# A nanobody against an aphid pyruvate kinase domain

The target was the pyruvate kinase C-terminal domain-containing protein from Aphidinae.

Target sequence: MLCFQSKPKIDPAHAVSIGCVEVSFKCHAAAIIVITTSGLLAQLIARYRPRRPVLAIVRHGKSARKLSVWRNVIALQYIDPIENIWSKEIENRTRFAMDFGKRKGILHQGNLVLHMSCSKQNAGLTP

Starting nanobody, numbered sequentially: QVQLVESGGGLVQPGGSLRLSCAASGSDSDIFRQGWYRQAPGEQRESVASMYYYDYINYADSVKGRFTISRDNAKNTVALQMNSLKPEDTAVYYCHAGALDGNILENYWGQGTQVTVSS

Modelled complex:
């Protein structure tokens, strides 16, 4: 990738985002689900041009609207009650995104999806 | 764009029943989520009941067993059957819908209908 603009130096978030996109190509992921607070992780992933949709789940409408400028991102504002246990919050948002993807024909039974969380830089694979 | 119209509010005695209805209209036919929220004076708006695609339903703990949400897909309406009403259920009830507009899932609100539970 050649850059012709003044940009920040590559940092771990950019490296993880590039890796996420490359893994999505190799494993033929049907979508990348991104659970994020600010939207930054979803923007970085979108910047590196995955072939499949990025489903970005945020709680703030402002973040969702910022993400909507990326044509490969579908921004989902999640307004259900906040869970005190973070793992349950992630599980609930993931279920929400999976249901949306199925309704839109993005996801089918047996498809592989990548999961990315803004608070942990761990790439996850789930059915 | 989705437009939401509520009906069915009113005054009822404790222990009574009311049925709220919400009709959705507009050029955006892809409603993913519909539900009901309520707001009592001086309080924050709170979720009461919501229905997702494939009829997944979630209720606030305070209304479980007394309220039932249902949908008529042919009429694009969502109803809230409220039984065994209590004075603490007194609030303005708002219809809510989540619908896809381009690449963003937008949230739409009705103007609200008053429910008053008083002897």
């Amino acid at each position: 990738m050649l850059c012709f603009q003044s940009k920040p130096k590559i940092d771990p978030a950019h490296a993880v985002s590039i890796g996420c996109v490359e893994v999505s190509f190799k494993c033929h992921a049907a979508a990348i689900i991104v659970i994020t607070t600010s939207g930054l992780l979803a923007q970085l992933i979108a910047r590196y041009r995955p072939r499949r949709p990025v489903l970005a789940i945020v709680r703030h409408g402002k973040s969702a609207r910022k993400l909507s400028v990326w044509r490969n991102v579908i921004a989902l504002q999640y307004i259900d009650p906040i869970e005190n246990i973070w793992s349950k919050e992630i599980e609930n948002r993931t279920r929400f995104a999976m249901d949306f993807g199925k309704r839109k024909g993005i996801l089918h039974q047996g498809n592989l999806v990548l999961h990315m969380s803004c608070s942990k830089q761990n790439a996850g694979l789930t059915p | 764009q989705v437009q939401l119209v509520e009906s069915g509010g009113g005054l009822v005695q404790p222990g009574g029943s009311l049925r709220l209805s919400c009709a959705a209209s507009g050029s955006d036919s892809d409603i993913f989520r519909q539900g009901w929220y309520r707001q009592a004076p001086g309080e924050q708006r709170e979720s009461v009941a919501s229905m997702y695609y494939y009829d997944y339903i979630n209720y606030a703990d305070s209304v479980k067993g007394r309220f039932t949400i249902s949908r008529d897909n042919a009429k694009n309406t969502v109803a809230l059957q409220m039984n065994s009403l209590k004075p603490e259920d007194t609030a303005v009830y708002y219809c809510h819908a989540g619908a896809l507009d381009g690449n963003i899932l937008e949230n739409y609100w009705g103007q609200g209908t008053q429910v008053t539970v008083s002897s």

Every structure and binding outcome here came from prediction, and none was measured.

## CDR3 beside target residues 64–75

The first variant was N103R+I104V, both in the binder's CDR3. N103 had hydrogen-bonded to the target backbone at S68, W70, V73 and A75, while I104 lay against target A64, R65 and S68. The variant was predicted to bind worse than the starting design, which remained the current lead. It could not be placed reliably on the target, so there were no contacts to explain the loss.

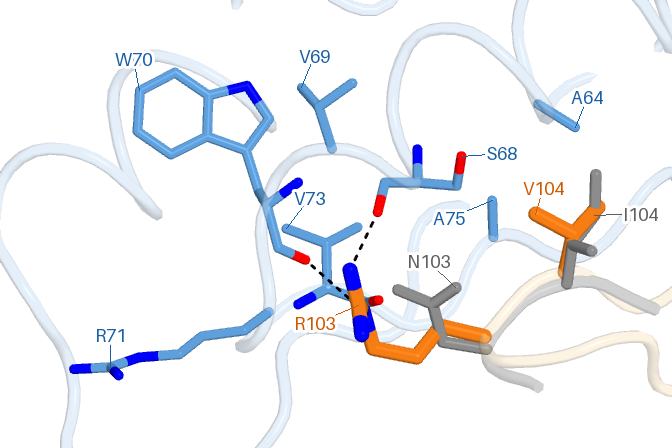
N103R+I104V near target A64, S68, W70 and A75, with old side chains in gray, new ones in orange and target residues in blue. Throughout, dashed lines are the polar contacts of just the one model drawn; the text goes by what most predictions agree on, which may be fewer bonds.

## Around target I79, D80 and R103

Y53S+N107D changed a CDR2 tyrosine that rested on target R103 and a CDR3 asparagine that rested on target I79. Predicted affinity was severely compromised, and the starting design stayed. No dependable complex emerged. Serine may have been too small to cover the arginine, or a charge may have been unwelcome beside the isoleucine.

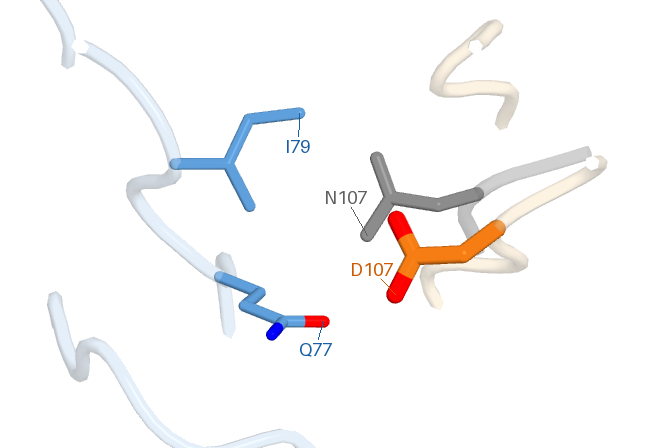
N107D beside target Q77 and I79.

In R33S+Y54K, binder R33 in CDR1 had formed a salt bridge with target D80, whereas Y54 in CDR2 only grazed target K102. Relative to the current lead, the variant was expected to bind far worse, and it was dropped. Its placement was uncertain, but serine cannot form a salt bridge, and the new lysine may have been repelled by the target's basic K102, R103 and K104.

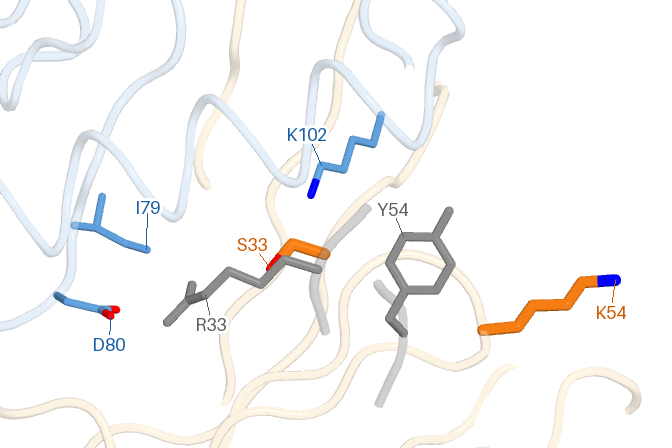
R33S+Y54K with target I79, D80 and K102.

R33H+L105Q replaced the same partner of target D80, along with a CDR3 leucine that paired its backbone with target A75 and nestled among target L76, F96 and F100. In the prediction it badly underperformed the current lead and was set aside. No clear binding mode was found. A polar amide would plausibly suit that greasy patch poorly, though histidine's shorter reach and weaker charge could also have mattered.

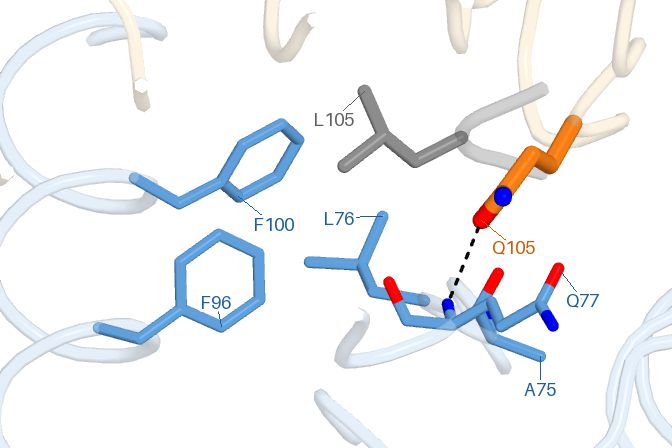
L105Q among target A75, L76, F96 and F100.

Y54D+N103R changed the binder tyrosine that brushed target K102 and the asparagine that bonded to the target backbone at S68, W70 and V73. This variant was predicted to bind far better and became the current lead.

Binder D54 formed a salt bridge with target R103. The binder's own R103 hydrogen-bonded to the backbone of target S68 and W70, lay along W70, R71 and V73, and kept the backbone pairing with A75. Elsewhere, binder F32 reached target K104, and framework Q44 bonded to the backbone of target I82. An acid suits that basic helix, and arginine is a good donor to backbone carbonyls. Neither replacement was tested alone, however, and N103R had fared differently alongside I104V.

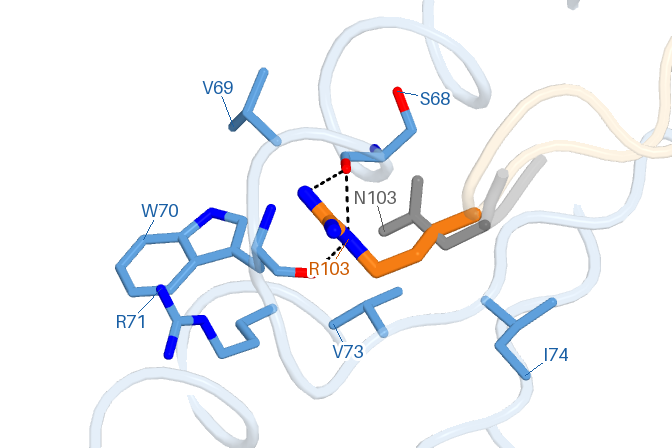
Binder N103R against target S68, W70, R71 and V73.

## The target helices and the strand between them

L100D+I104V altered two hydrophobic CDR3 residues. In the starting complex, L100 had touched target F100 and K104, and I104 had touched target A64, R65 and S68. Computed affinity fell steeply, and the current lead was kept. The variant had no trustworthy pose, although a carboxylate facing the ring of target F100 seemed the likelier liability.

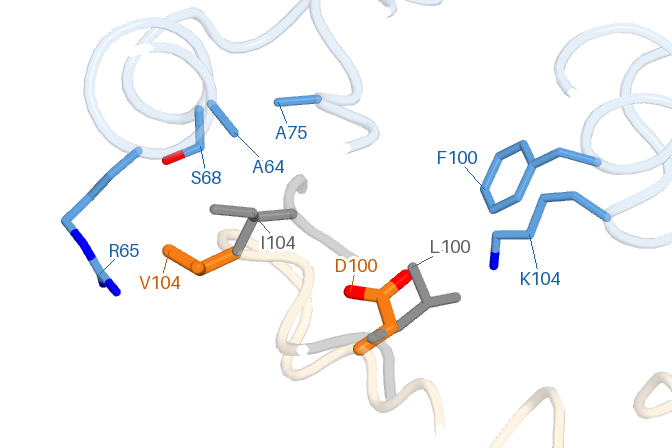
L100D+I104V laid onto the earlier design's pose, near target A64, S68, F100 and K104.

Y56D+I104V paired the same trimming of the isoleucine on target A64, R65 and S68 with replacement of a CDR2 tyrosine that leaned on target R103. Relative to the current lead, it was predicted to bind better, and both replacements were carried forward.

Binder D56 stayed against target R103 and added a salt bridge, while V104 sat on target A64, S68 and A75. Binder R33 regained its bridge to target D80, Q44 settled against target I82, and binder R103 bonded to the backbone of target R71. The added charge pairing was a plausible cause. Valine was evidently acceptable here, but having also appeared in two losing variants, it could not be called helpful in itself.

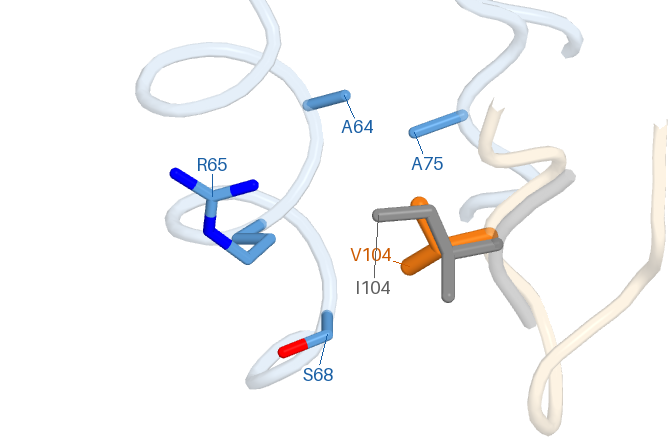
I104V beside target A64, R65, S68 and A75.

Next came Y53E+L105H. Binder Y53 had lain across target R103 and K104, hydrogen-bonding to the former's backbone. Binder L105 had paired with the backbone of target A75 and Q77 and touched L76 and F96. As modelled, the variant fell far short of the current lead and was not kept.

E53 made a salt bridge with target R103 but lost the tyrosine's contacts. H105 retained target Q77 and F96 and touched Y78, giving up A75 and L76. The extra charge pair apparently could not repay the lost packing and backbone bonding.

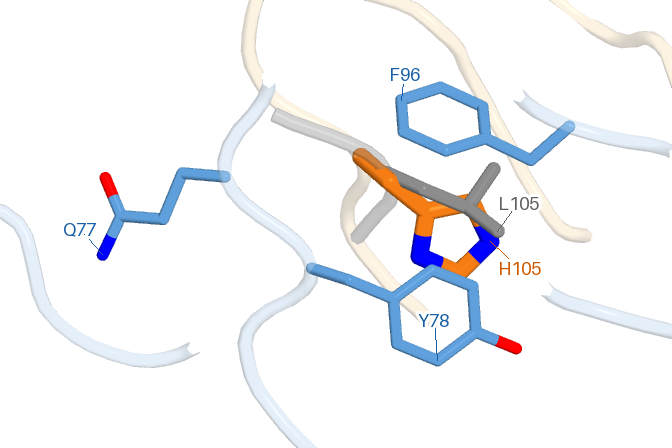
L105H with target Q77, Y78 and F96, the old binder laid onto the new pose.

Y52I+R103F replaced a CDR2 tyrosine touching target R103, and the CDR3 arginine that bonded to the target backbone at S68, W70, R71 and V73. The variant was predicted to bind far worse and was discarded.

I52 still touched target R103, and binder D55 gained a salt bridge to it. F103, however, kept only the contact with target I74 and the backbone pairing with A75. Binder F32 also lost target K104, and Q44 lost target P81 and I82. A phenyl ring cannot donate hydrogen bonds as arginine does, which probably contributed.

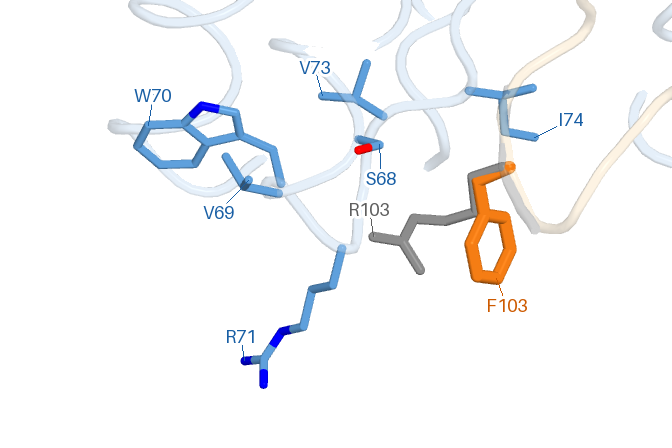
Binder R103F near target S68, W70, R71, V73 and I74.

In Y52I+D56G, both original CDR2 residues had pressed against target R103, with D56 also forming a salt bridge. Expected affinity was much reduced, leaving the current lead in place. The complex was too uncertain to interpret. Glycine removed a charge and may have loosened the loop, but Y52I, shared with the previous variant, was also suspect.

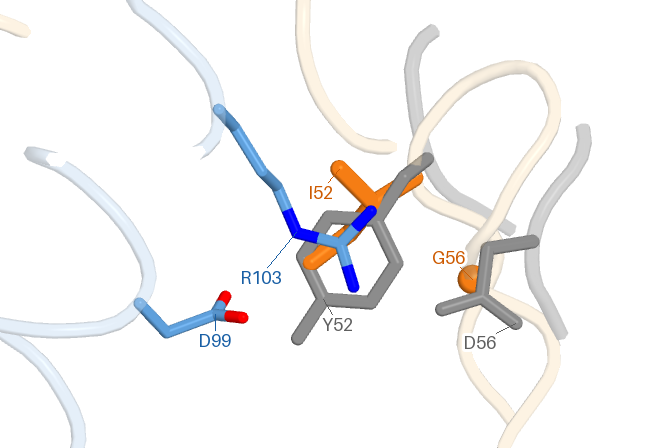
Y52I+D56G laid onto the earlier design's pose, beside target D99 and R103.

Y52E+V104Y put an acid in place of the binder tyrosine on target R103, and a large ring in place of the valine on target A64, S68 and A75. Compared with the current lead, it was computed to bind far worse and was dropped. No convincing pose emerged. Tyrosine may have been too bulky for a site that had accommodated valine and isoleucine, and losing the ring at binder position 52 may have added to the cost.

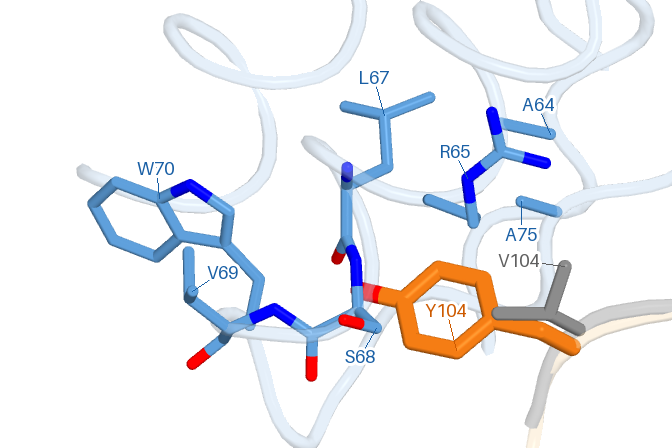
V104Y laid onto the earlier design's pose, among target A64, L67, S68 and A75.

R33G+L105F removed the binder side chain bridging to target D80 and enlarged the leucine lying on target L76 and F96. It was predicted to underperform the current lead by a wide margin and went no further. With no reliable structure, crowding at binder position 105, the missing salt bridge and a floppier CDR1 all remained possible causes.

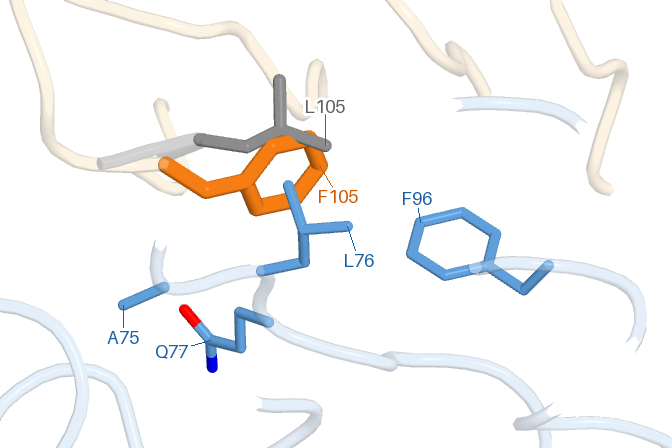
L105F beside target A75, L76, Q77 and F96.

## CDR1 and the other loop contacts

F32L+R103Y changed the CDR1 ring that covered target F100, R103 and K104, together with the binder arginine bonded to the target backbone around W70. The variant was modelled as binding far worse, and the current lead stood. Its position on the target was unresolved. Tyrosine probably could not reproduce the arginine's hydrogen bonds, while leucine offered less flat surface to the target helix.

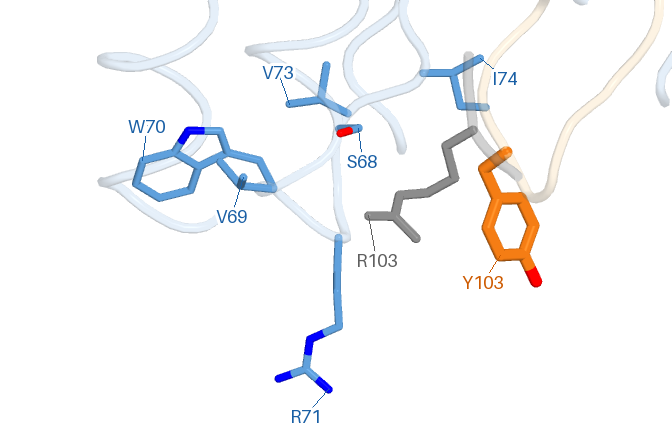
Binder R103Y laid onto the earlier design's pose, near target S68, W70, R71 and V73.

D30Y+D54H replaced two binder acids, D30 salt-bridged to target K104 and D54 to target R103. Predicted affinity dropped sharply, and neither replacement was kept. There was no credible pose to inspect, but withdrawing negative charge from a basic surface was a reasonable explanation. The pair did not show which acid mattered.

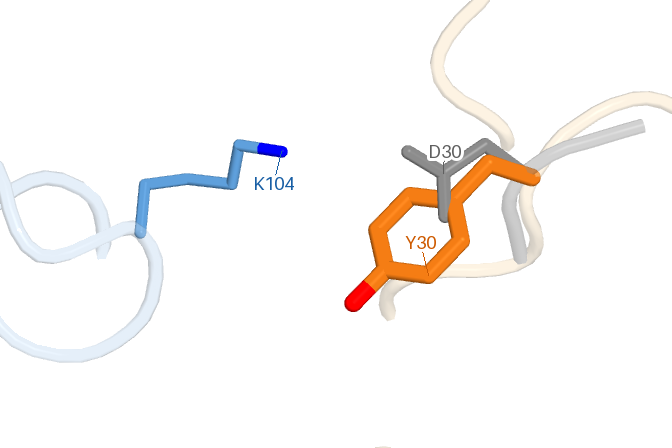
D30Y beside target K104.

E106Q+N107D moved a negative charge one step along CDR3. Binder E106 had formed a salt bridge with target R65, while N107 hydrogen-bonded to target Q77, including its backbone, and touched I79. Relative to the current lead, the variant was expected to bind far worse and was set aside.

Q106 still touched target R65, without the salt bridge. D107 stayed on target I79 but bonded to Q77 only through its own backbone, and binder Q44 no longer lay against target I82. Aspartate lacks asparagine's side-chain donor, which could help explain both losses involving N107D, though neither isolated it.

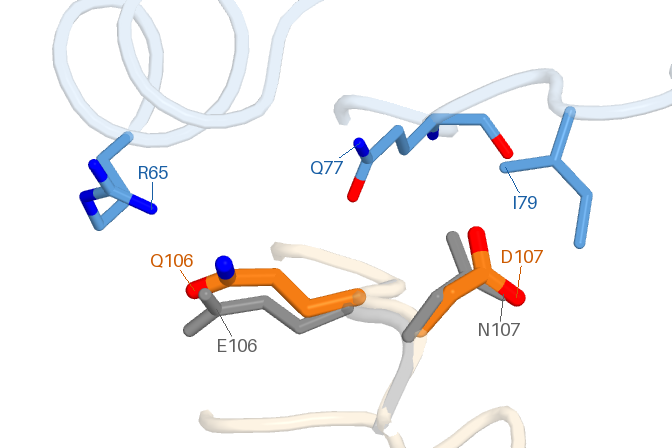
E106Q+N107D with target R65, Q77 and I79.

D30G+F32Y removed the CDR1 acid paired with target K104 and added a hydroxyl to the ring on target F100, R103 and K104. In the prediction it outperformed the current lead and took its place. G30 made no persistent contact, and Y32 touched the same residues as the phenylalanine had, so the contacts did not explain the gain. The salt bridge from D30 was at least dispensable in this setting.

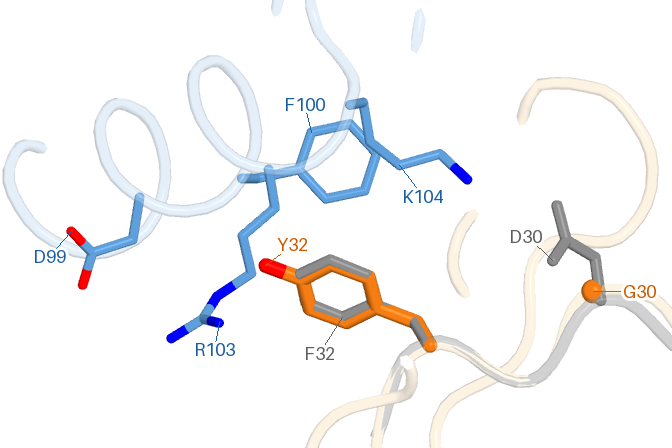
D30G+F32Y near target D99, F100, R103 and K104.

## The whole interface

The best design carried D30G+F32Y+Y54D+Y56D+N103R+I104V. It was predicted to bind far better than the starting nanobody, with a confidently modelled interface.

Final sequence: QVQLVESGGGLVQPGGSLRLSCAASGSDSGIYRQGWYRQAPGEQRESVASMYYDDDINYADSVKGRFTISRDNAKNTVALQMNSLKPEDTAVYYCHAGALDGRVLENYWGQGTQVTVSS

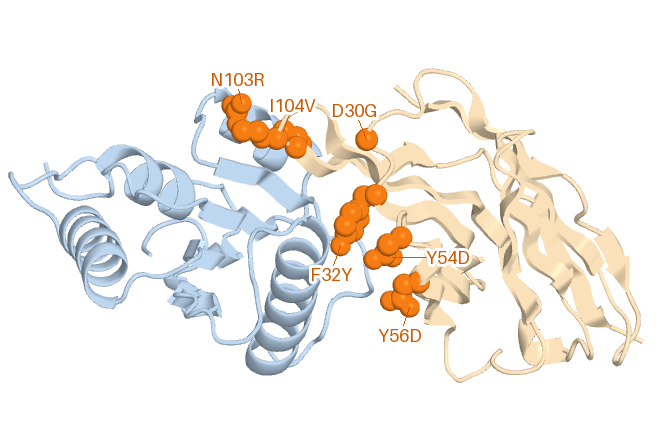
The final complex, with the target in pale blue, the binder in pale orange and side chains that differ from the start as orange spheres.

Because replacements always came in pairs, preferences at single positions remained inferences. The predictions favored a CDR3 that paired its backbone with the target strand at A75 and Q77. Along that loop, they favored a hydrogen-bond donor such as arginine at 103 for the target backbone around W70, a modest aliphatic residue at 104, and leucines at 100 and 105 for target F100, L76 and F96. An acid at binder 106 suited target R65, and an amide at 107 suited target Q77.

Against the basic helix bearing target R103 and K104, the predictions favored aromatic rings at binder 32, 52 and 53, with acids at 54 and 56. Binder Y37, Q44, H96 and W109 covered the target loop from I79 to I82. Binder R33 seemed worth keeping, since every variant replacing it fared much worse, although its bridge to target D80 came and went and was not among the final contacts.

The changes to avoid in the binder, as far as the predictions went, were rings at 103, extra bulk at 104 or 105, polar residues in place of the interface leucines, loss of the tyrosines at 52 and 53, and a more positive CDR2.